# Changing a minibinder against a putative acetyltransferase, step by step

The target is a putative acetyltransferase from Alphaproteobacteria; the sequence may be one domain of it.

Target sequence: MIKKFRTQDTDAVIDVWYKANKLAHPFLTEETLKTVRAMVRDVYLPNTETWVYEHEGALIGFISLISSDPADVEVGAIFLDPDHIGFGYGRALMDHAAGLYGSLKLDVFKENHIGRGFYRRYGFKEVSEYPFEMTGDMVLKLVYRPA

Starting minibinder, the first template: DAEEKREVARRLRERVRRLLEEFERNPNNEFRRELIRMLRELLEVLDEALDTDDEGFDELWRLVPKRLRRIFKFIGAFLNDFSRRARRRRRRRQ

The two are predicted to dock like this:
Amino acid sequence: MIKKFRTQDTDAVIDVWYKANKLAHPFLTEETLKTVRAMVRDVYLPNTETWVYEHEGALIGFISLISSDPADVEVGAIFLDPDHIGFGYGRALMDHAAGLYGSLKLDVFKENHIGRGFYRRYGFKEVSEYPFEMTGDMVLKLVYRPA
Amino acid sequence: DAEEKREVARRLRERVRRLLEEFERNPNNEFRRELIRMLRELLEVLDEALDTDDEGFDELWRLVPKRLRRIFKFIGAFLNDFSRRARRRRRRRQ
Repeated sequence: MIKKFRTQDTDAVIDVWYKANKLAHPFLTEETLKTVRAMVRDVYLPNTETWVYEHEGALIGFISLISSDPADVEVGAIFLDPDHIGFGYGRALMDHAAGLYGSLKLDVFKENHIGRGFYRRYGFKEVSEYPFEMTGDMVLKLVYRPA
Repeated sequence: DAEEKREVARRLRERVRRLLEEFERNPNNEFRRELIRMLRELLEVLDEALDTDDEGFDELWRLVPKRLRRIFKFIGAFLNDFSRRARRRRRRRQ
């Protein structure tokens, strides 16, 4: 069941984010993870539109949308609890976002092959790329438009 | 609604100030230093916006989403690479 994020969901959303990031980036220092955690709690979640997926009483995933204009909506984050990947929950969250706003855009690292695969299957198309400022790693800009 | 936007800006400014104070006590890695720089830039926009009239506020407030997006993309650079984790787990189990 997808529902709108409420402030009381903060710890559960951060836990999903933390689990996903710890597994994806095992070499990040705990100091860096704590820094990003504080940013997610205090800046990111309060300043984004977040929807959570609740399954059997647990928050197992979320999608965060960034918008200054309803016609220009970016998917800023989509995360699942690692144990719930591959069951269609990510598609359900993206369907919810597309149902609300129609067209969506997002950025994904070129080396994130799992994410790129998911977005391509969903219908996102690559429109450009740029190097990430800090590391030079290439980032793809993707757009989704409803048929 | 102008006052509602100012309240949102004041809350964001308060949070940014607290984060900067905490992070600046220990700026000993490149990731944190770059984040501090981005937060300082955001804080400057917020301070200037809250110190001017409604027309000036609206003009400066339009910059805040772009600054937040840059910060969010910077944080996101260290997020979610399941393909690398999956390959490493299978290699270990072999």

The structures here are computed models, and every verdict on binding is a prediction based on a score of the modelled interface, not a measurement.

## Step 1: Phe72 to Met, Asn80 to Met, Arg85 to Glu

Together these edits came out behind the template in the prediction, so it stayed unchanged. In the binder's helix 3, Phe72 had packed on the target's Val43, Tyr44, Thr48 and Ile66; Met72 kept only Tyr44. In the loop after that helix, Asn80 had a backbone hydrogen bond to target His25 and touched Phe79. Met80 lay against Phe109 and Asp137 instead. Residue 85, in helix 4, had no steady contact either way. Losing the broad aromatic contact at 72 probably hurt.

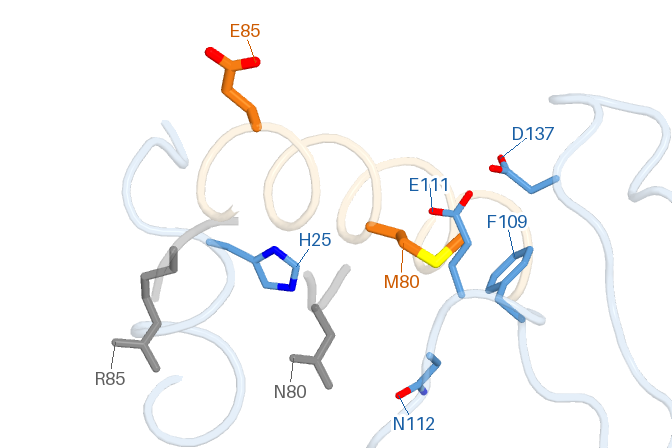
Close-up of Asn80 to Met and Arg85 to Glu, old side chains gray, new ones orange and target residues His25, Phe109, Glu111, Asn112 and Asp137 blue, with the old binder laid onto the new pose. These views use one predicted model apiece and draw its polar contacts as dashes; the text goes by what most predictions agree on, which may be fewer bonds.

## Step 2: Asn26 to Phe, Asn29 to Phe, Glu34 to Arg, Phe78 to Leu

With these four edits the binder was much less likely to bind, by the model, and all were dropped. Asn26 and Asn29, in the loop between helices 1 and 2, had sat at the edge of target Glu31, and neither Phe held a steady contact. Arg34 only grazed Met134. Phe78, in helix 3, had packed on Met134, whereas Leu78 made just a marginal contact with Thr135. Two exposed aromatics with nothing to pack on, plus a smaller residue 78, may account for the drop.

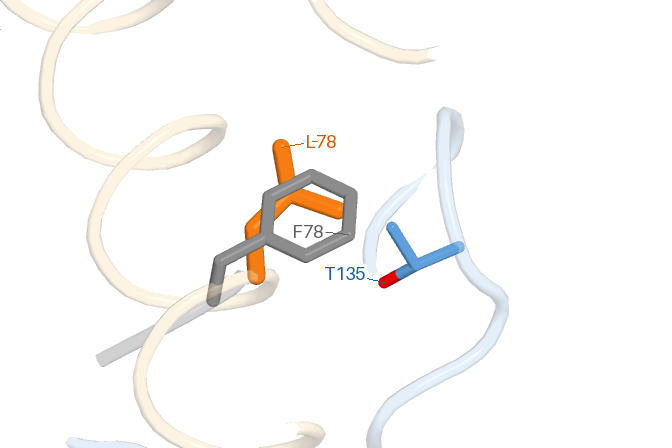
Close-up of Phe78 to Leu near target Thr135, with the old binder laid onto the new pose.

## Step 3: Asn29 to Arg, Gly76 to Met, Asp81 to Leu

This set was expected to reduce affinity, and the template stood. Arg29 did gain a salt bridge with target Glu31, where Asn29 had made only slight contact. Met76, in helix 3, brushed Asn21 and Phe109; Gly76 had brushed Phe109 alone. Leu81, in the loop before helix 4, lost Asp81's faint contact with His25. These contacts don't explain the result, though they show that one new salt bridge is no guarantee of a better prediction.

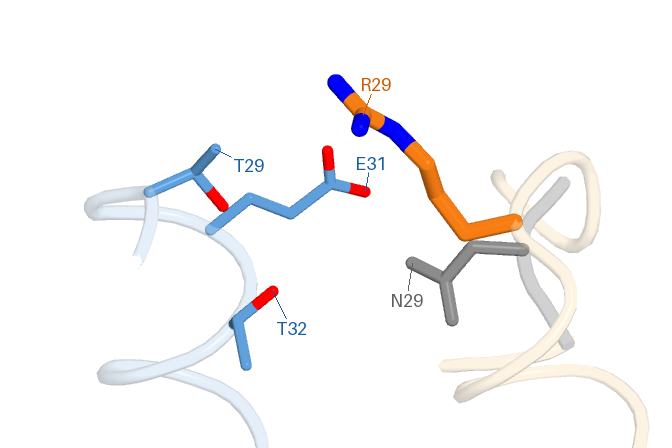
Close-up of Asn29 to Arg with target residues Thr29, Glu31 and Thr32.

## Step 4: Arg15 to Lys, Gly76 to Arg, Arg88 to Leu, Arg90 to Lys

This combination came out ahead in the prediction, and all four edits were carried forward. Arg15, in helix 1, had packed on target Pro46; Lys15 formed a salt bridge with Asp42. Gly76 had made little contact, but Arg76 formed salt bridges with Glu74 and Asp107 and a hydrogen bond to the backbone of Asp107. In helix 4, Leu88 lightly touched Asp137, while residue 90 stayed free of the target. The pose also shifted. Positive side chains meeting acidic target residues are a likely reason, though the edits were not tested apart.

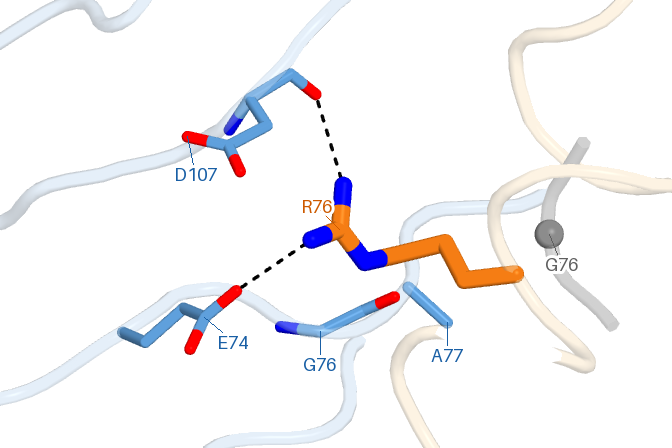
Close-up of Gly76 to Arg with target residues Glu74, Gly76, Ala77 and Asp107.

## Step 5: Asn80 to Glu, Arg84 to Ser, Arg85 to Ala

Against the updated template, this set was more likely to bind, by the model, and became the new template. Asn80 had only skimmed the target. Glu80 packed on Val108, Phe109 and Asn112, with hydrogen bonds to Asn112 and the backbone of Phe109. In helix 4, Ser84 packed on Ile85 and Ile114, where Arg84 had barely reached His25; Ala85 lightly touched Ile114. As the pose shifted, Arg76 lost both salt bridges but kept its hydrogen bond to Asp107's backbone. The new polar contacts at 80 plausibly helped.

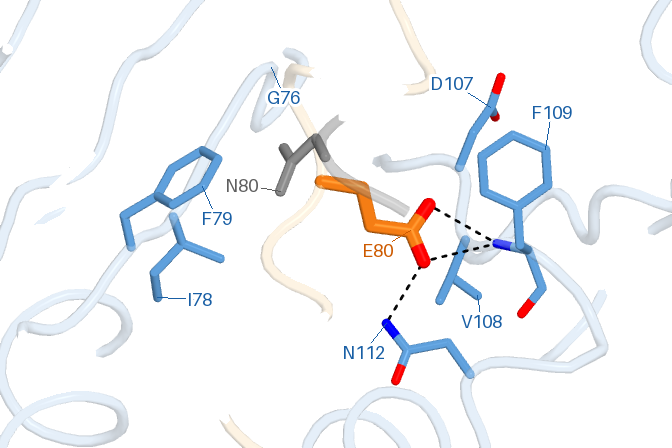
Close-up of Asn80 to Glu with target residues Gly76, Ile78, Phe79, Asp107, Val108, Phe109 and Asn112.

## Step 6: Leu19 to Met, Arg76 to Gln, Leu79 to Tyr

Predicted binding fell sharply here, and the template was kept. Leu19, in helix 1, packed on target Ala38 and Asp42; Arg76 reached Asp107, Phe109 and Phe132; Leu79, in the loop, packed on Tyr44. The model gave no trustworthy placement for the variant, so its new contacts can't be read. Gln76 does lack the positive charge that suits Asp107, which may have contributed.

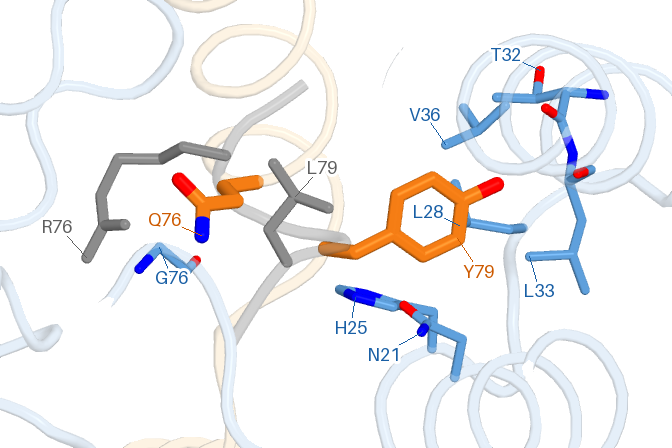
Close-up of Leu79 to Tyr and Arg76 to Gln, with the variant laid onto the earlier design's pose and target residues Asn21, His25, Leu28, Thr32, Leu33, Val36 and Gly76.

## Step 7: Phe74 to Tyr, Arg76 to Lys, Phe82 to Gly

These edits came out behind in the prediction and were not kept. In helix 3, Tyr74 held Met134 and added Phe132. Lys76 exchanged Arg76's contacts with Asp107, Phe109 and Phe132 for a hydrogen bond to the backbone of target Gly76. At the start of helix 4, Phe82 had packed on Phe109 and Asn112; Gly82 touched nothing steadily. With no side chain to pack, Gly82 is a plausible weak point.

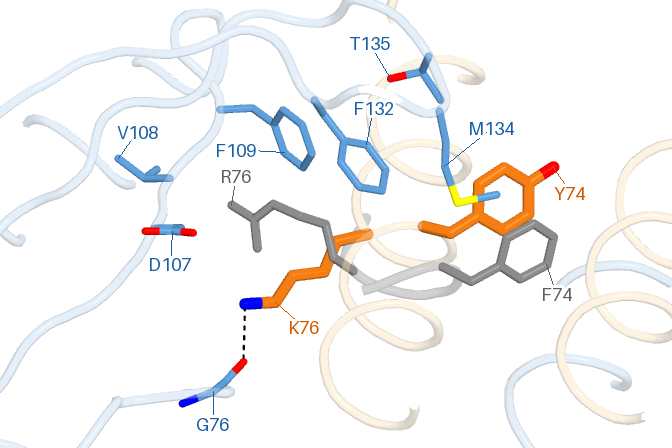
Close-up of Arg76 to Lys and Phe74 to Tyr with target residues Gly76, Asp107, Val108, Phe109, Phe132, Met134 and Thr135.

## Step 8: Leu39 to Tyr, Arg76 to Glu, Asp81 to Ile

This trio was expected to reduce affinity by a wide margin, so the template remained. Leu39, in helix 2, packed on target Met39. Arg76 held Asp107, and Asp81 packed on Phe79 with a hydrogen bond to the backbone of Leu80. No reliable pose came back for the variant. A negative Glu76 facing Asp107 would be expected to repel it, and Ile81 cannot replace the hydrogen bond made by Asp81's side chain.

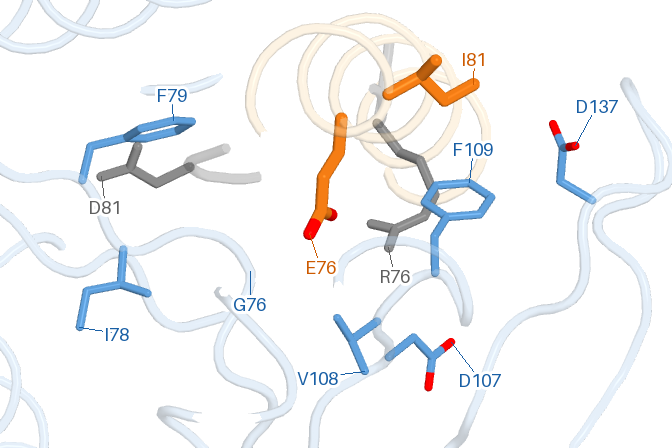
Close-up of Arg76 to Glu and Asp81 to Ile with target residues Gly76, Ile78, Phe79, Asp107, Val108, Phe109 and Asp137.

## Step 9: Phe23 to Gln, Arg32 to Gly, Leu35 to Thr, Ile75 to Met

By the model, this version was much less likely to bind, and none of it was retained. Phe23, in helix 1, had packed on target Thr35, Ala38 and Met39; Gln23 kept only Thr35, with a hydrogen bond. Gly32, in helix 2, lost Arg32's salt bridge with Glu31 and hydrogen bond to Thr35. Thr35 in the binder still packed on Met39, and Met75 moved from Val36 to Met39 and Val40. Lost charge pairing and greasy contact together probably outweighed the gains.

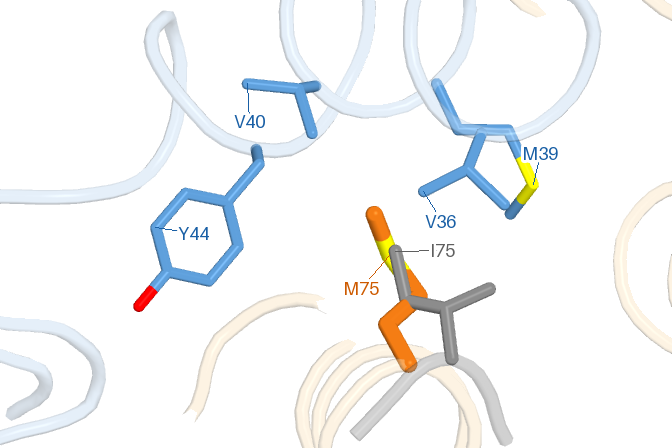
Close-up of Ile75 to Met with target residues Val36, Met39, Val40 and Tyr44.

## Step 10: Phe72 to Trp, Phe78 to Met, Leu79 to Trp, Leu88 to Ala

Far behind the template in the prediction, this set was discarded. Trp72 kept target Tyr44 and gained Gly76 and Ala77, but gave up Thr48 and Ile66. Phe78 had by now settled among Trp17, Asn21, His25, Leu28, Leu33 and Val36; Met78 barely met His25 and Leu28. Trp79 left Tyr44 for Trp17, Asn21 and Val36, and Ala88 lost Leu88's packing on Ile114. The emptied pocket around residue 78 is a likely cost.

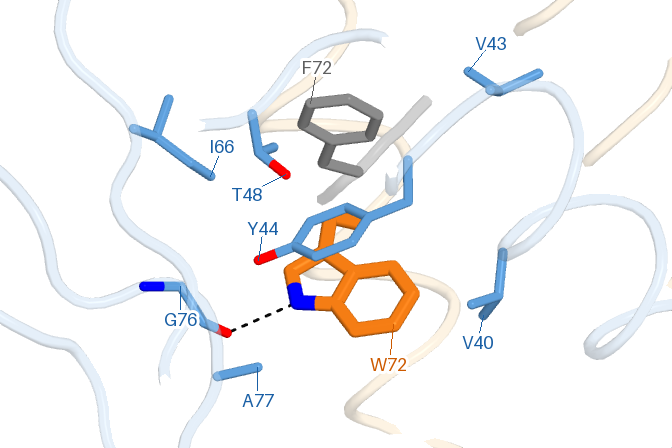
Close-up of Phe72 to Trp with target residues Val40, Val43, Tyr44, Thr48, Ile66, Gly76 and Ala77.

## Step 11: Leu39 to Val, Ile75 to Glu, Glu80 to Pro, Arg87 to Lys

Predicted affinity dropped heavily, and the template was untouched. Leu39 packed on target Met39, and Ile75 on Val36. Glu80 bonded to Asn112 and Phe109's backbone, while Arg87, in helix 4, packed on Pro82 and paired with Asp83. The variant had no dependable pose to compare. Pro80 cannot supply the side-chain hydrogen bonds of Glu80, and a charged Glu75 suits greasy Val36 poorly; either could have mattered.

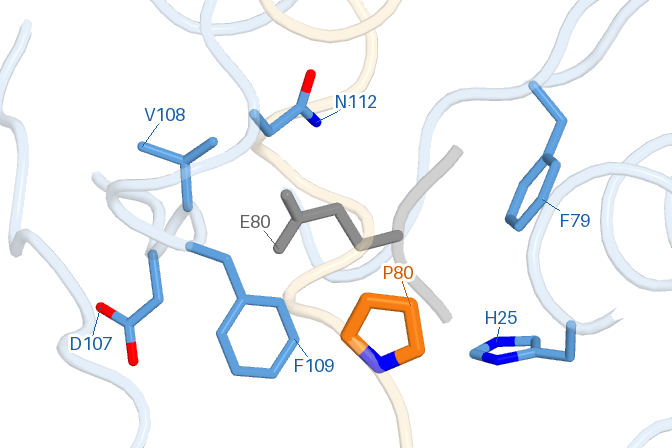
Close-up of Glu80 to Pro, with the variant laid onto the earlier design's pose and target residues His25, Phe79, Asp107, Val108, Phe109 and Asn112.

## Step 12: Arg76 to Phe, Phe82 to Thr, Ser84 to Leu

This group came out behind in the prediction, and the template held. Phe76 turned from Asp107, Phe109 and Phe132 to target Val40 and Tyr44. Thr82 lost Phe82's packing on Phe109 and Asn112. Leu84 packed on Phe109, Glu111 and Asn112 rather than Ile85 and Ile114. Phe76 found greasy neighbors but could not replace Arg76's polar contact with Asp107, a plausible part of the loss.

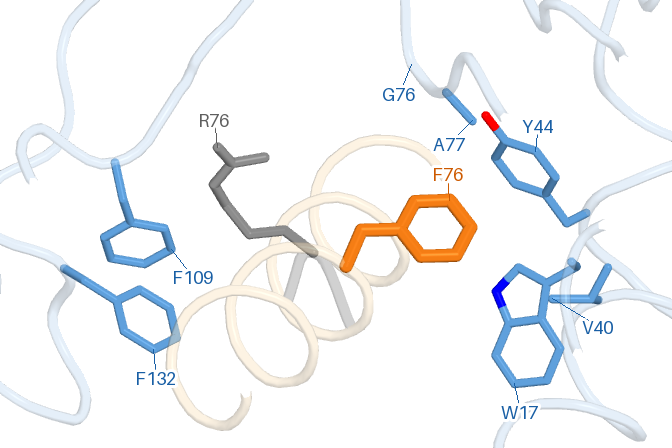
Close-up of Arg76 to Phe with target residues Trp17, Val40, Tyr44, Gly76, Ala77, Phe109 and Phe132.

## Step 13: Leu39 to Val, Ile71 to Arg, Ala77 to Pro, Ala85 to Phe

The model rated this combination much less likely to bind, and it went no further. Leu39 packed on target Met39, which Ile71, in helix 3, just grazed. Ala77 packed on Phe109, and Ala85 lay lightly by Ile114. The new pose could not be trusted. Proline commonly disrupts helices, so Pro77 within helix 3 is a reasonable suspect.

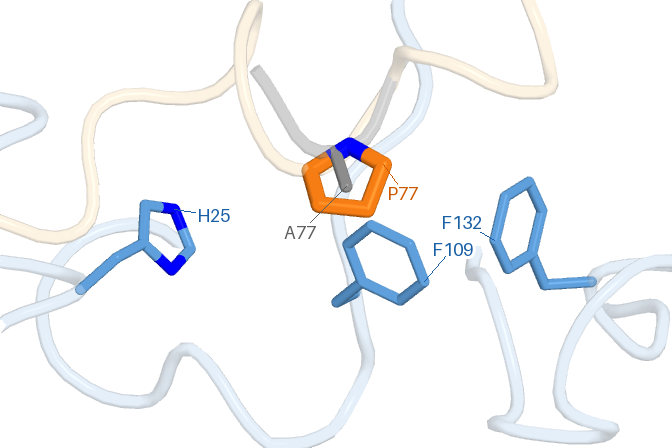
Close-up of Ala77 to Pro with target residues His25, Phe109 and Phe132.

## Step 14: Arg32 to His, Leu79 to Thr, Ser83 to Leu

These edits were expected to reduce affinity strongly, and the template carried on. His32 still packed on target Glu31 and Thr35 and kept a hydrogen bond to Thr35, but lost the salt bridge with Glu31. Thr79 swapped Tyr44 for Trp17 and Phe79. Leu83, in helix 4, left Ala20 and Leu23 for Ile114, Gly115 and Phe118. The missing salt bridge may be part of the cause.

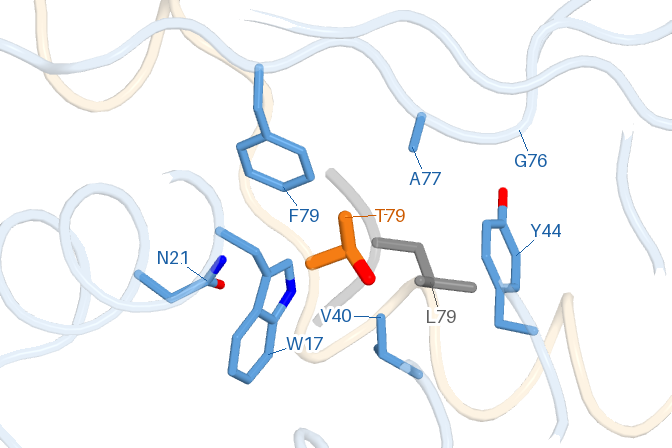
Close-up of Leu79 to Thr with target residues Trp17, Asn21, Val40, Tyr44, Gly76, Ala77 and Phe79.

## Step 15: Lys15 to Leu, Arg69 to Gln, Phe82 to Met, Ala85 to Glu

This version came out far behind in the prediction and was rejected. Leu15 lost the salt bridge with target Asp42 and packed on Thr35, Ala38 and Met39. Gln69, in helix 3, gave up Arg69's salt bridge with Glu74 for contacts with Tyr44 and Gly76. Met82 moved to His25 and Phe27, and Glu85 held nothing steady. The binder sat differently overall, but two lost charge pairs fit the decline.

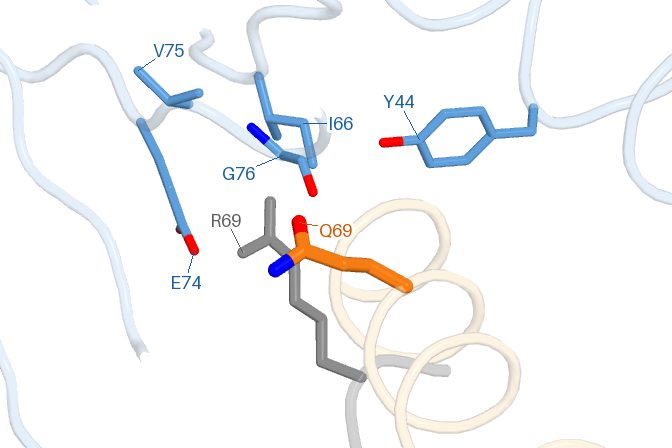
Close-up of Arg69 to Gln, with the old binder laid onto the new pose and target residues Tyr44, Ile66, Glu74, Val75 and Gly76.

## Step 16: Leu19 to Met, Lys73 to His, Phe82 to Arg, Arg87 to His

Binding was again predicted to be far weaker, so the edits were dropped. Met19 kept target Ala38 and added Met39 and Val43, but left Asp42. His73, in helix 3, gained a hydrogen bond to Glu74. Arg82 packed on Leu28 instead of Phe109 and Asn112, and His87 lost Arg87's salt bridge with Asp83 and lay on Phe27. Those losses at 82 and 87 may have outweighed the gains.

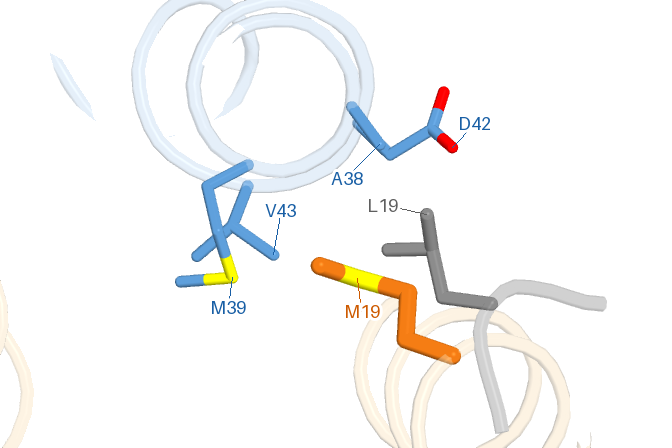
Close-up of Leu19 to Met with target residues Ala38, Met39, Asp42 and Val43.

## Step 17: Phe23 to Leu, Leu68 to Ile, Arg69 to Tyr, Phe82 to Tyr

This set, too, was much less likely to bind, by the model, and the template was retained. Leu23 kept target Thr35 but lost Ala38 and Met39. Ile68, in helix 3, held Asn47 and gained Val43 and Tyr44. Tyr69 packed on Ile66, Glu74 and Gly76 without Arg69's salt bridge to Glu74, and Tyr82 lost its steady contacts. The smaller residue 23 and uncharged residue 69 are plausible contributors.

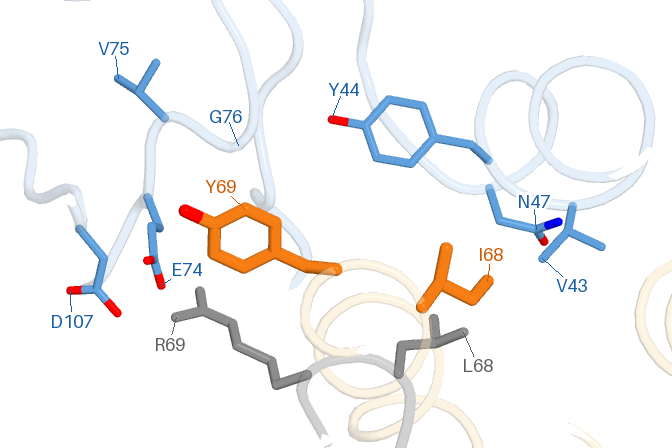
Close-up of Arg69 to Tyr and Leu68 to Ile, with the old binder laid onto the new pose and target residues Val43, Tyr44, Asn47, Glu74, Val75, Gly76 and Asp107.

## The best design

The best design is the template formed at step 5. It carries Lys15, Arg76, Glu80, Ser84, Ala85, Leu88 and Lys90, and is predicted to bind far better than the start.

Final sequence: DAEEKREVARRLREKVRRLLEEFERNPNNEFRRELIRMLRELLEVLDEALDTDDEGFDELWRLVPKRLRRIFKFIRAFLEDFSSAARLRKRRRQ

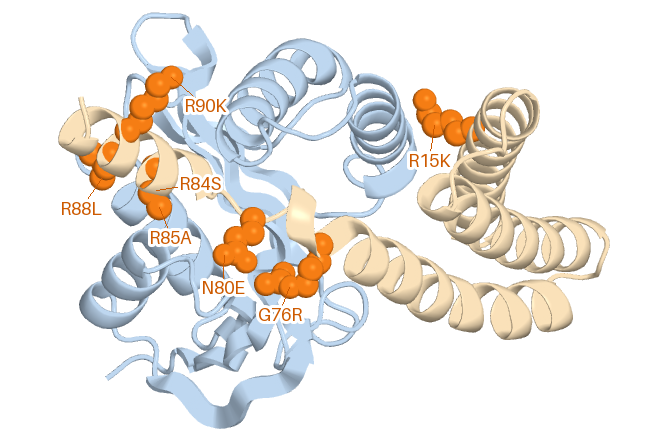
The whole final complex, target pale blue and binder pale orange, with side chains that differ from the start shown as orange spheres.

## What this target wants from a binder

The predictions favor a greasy core framed by well-placed charges. Phe23, Leu35, Leu39, Phe72, Ile75 and Phe78 cover the target's helical surface around Val36, Met39 and Tyr44, with Phe78 reaching Trp17 and Leu28. Large, nonpolar side chains look safest there, with aromatics at 23, 72 and 78. Size alone is not enough, since Trp72 also sat in a losing set. Phe82 is best left as Phe: Gly, Thr, Met, Arg and Tyr all appeared in sets that fell behind.

Around that core, the models favor Lys15 toward Asp42, Arg32 toward Glu31, Arg69 toward Glu74 and Arg87 toward Asp83. Arg76 suits Asp107, while Gln, Lys, Glu and Phe there all came with losses. Glu80 suits Asn112 and the backbone of Phe109; Met and Pro did not fare well.

Avoid uncharged replacements at the paired positions, negative charge facing Asp107, and proline at 77 or 80. Nearly all of this comes from edits made in groups, so each single-position lesson is a lead to test alone, not a settled rule.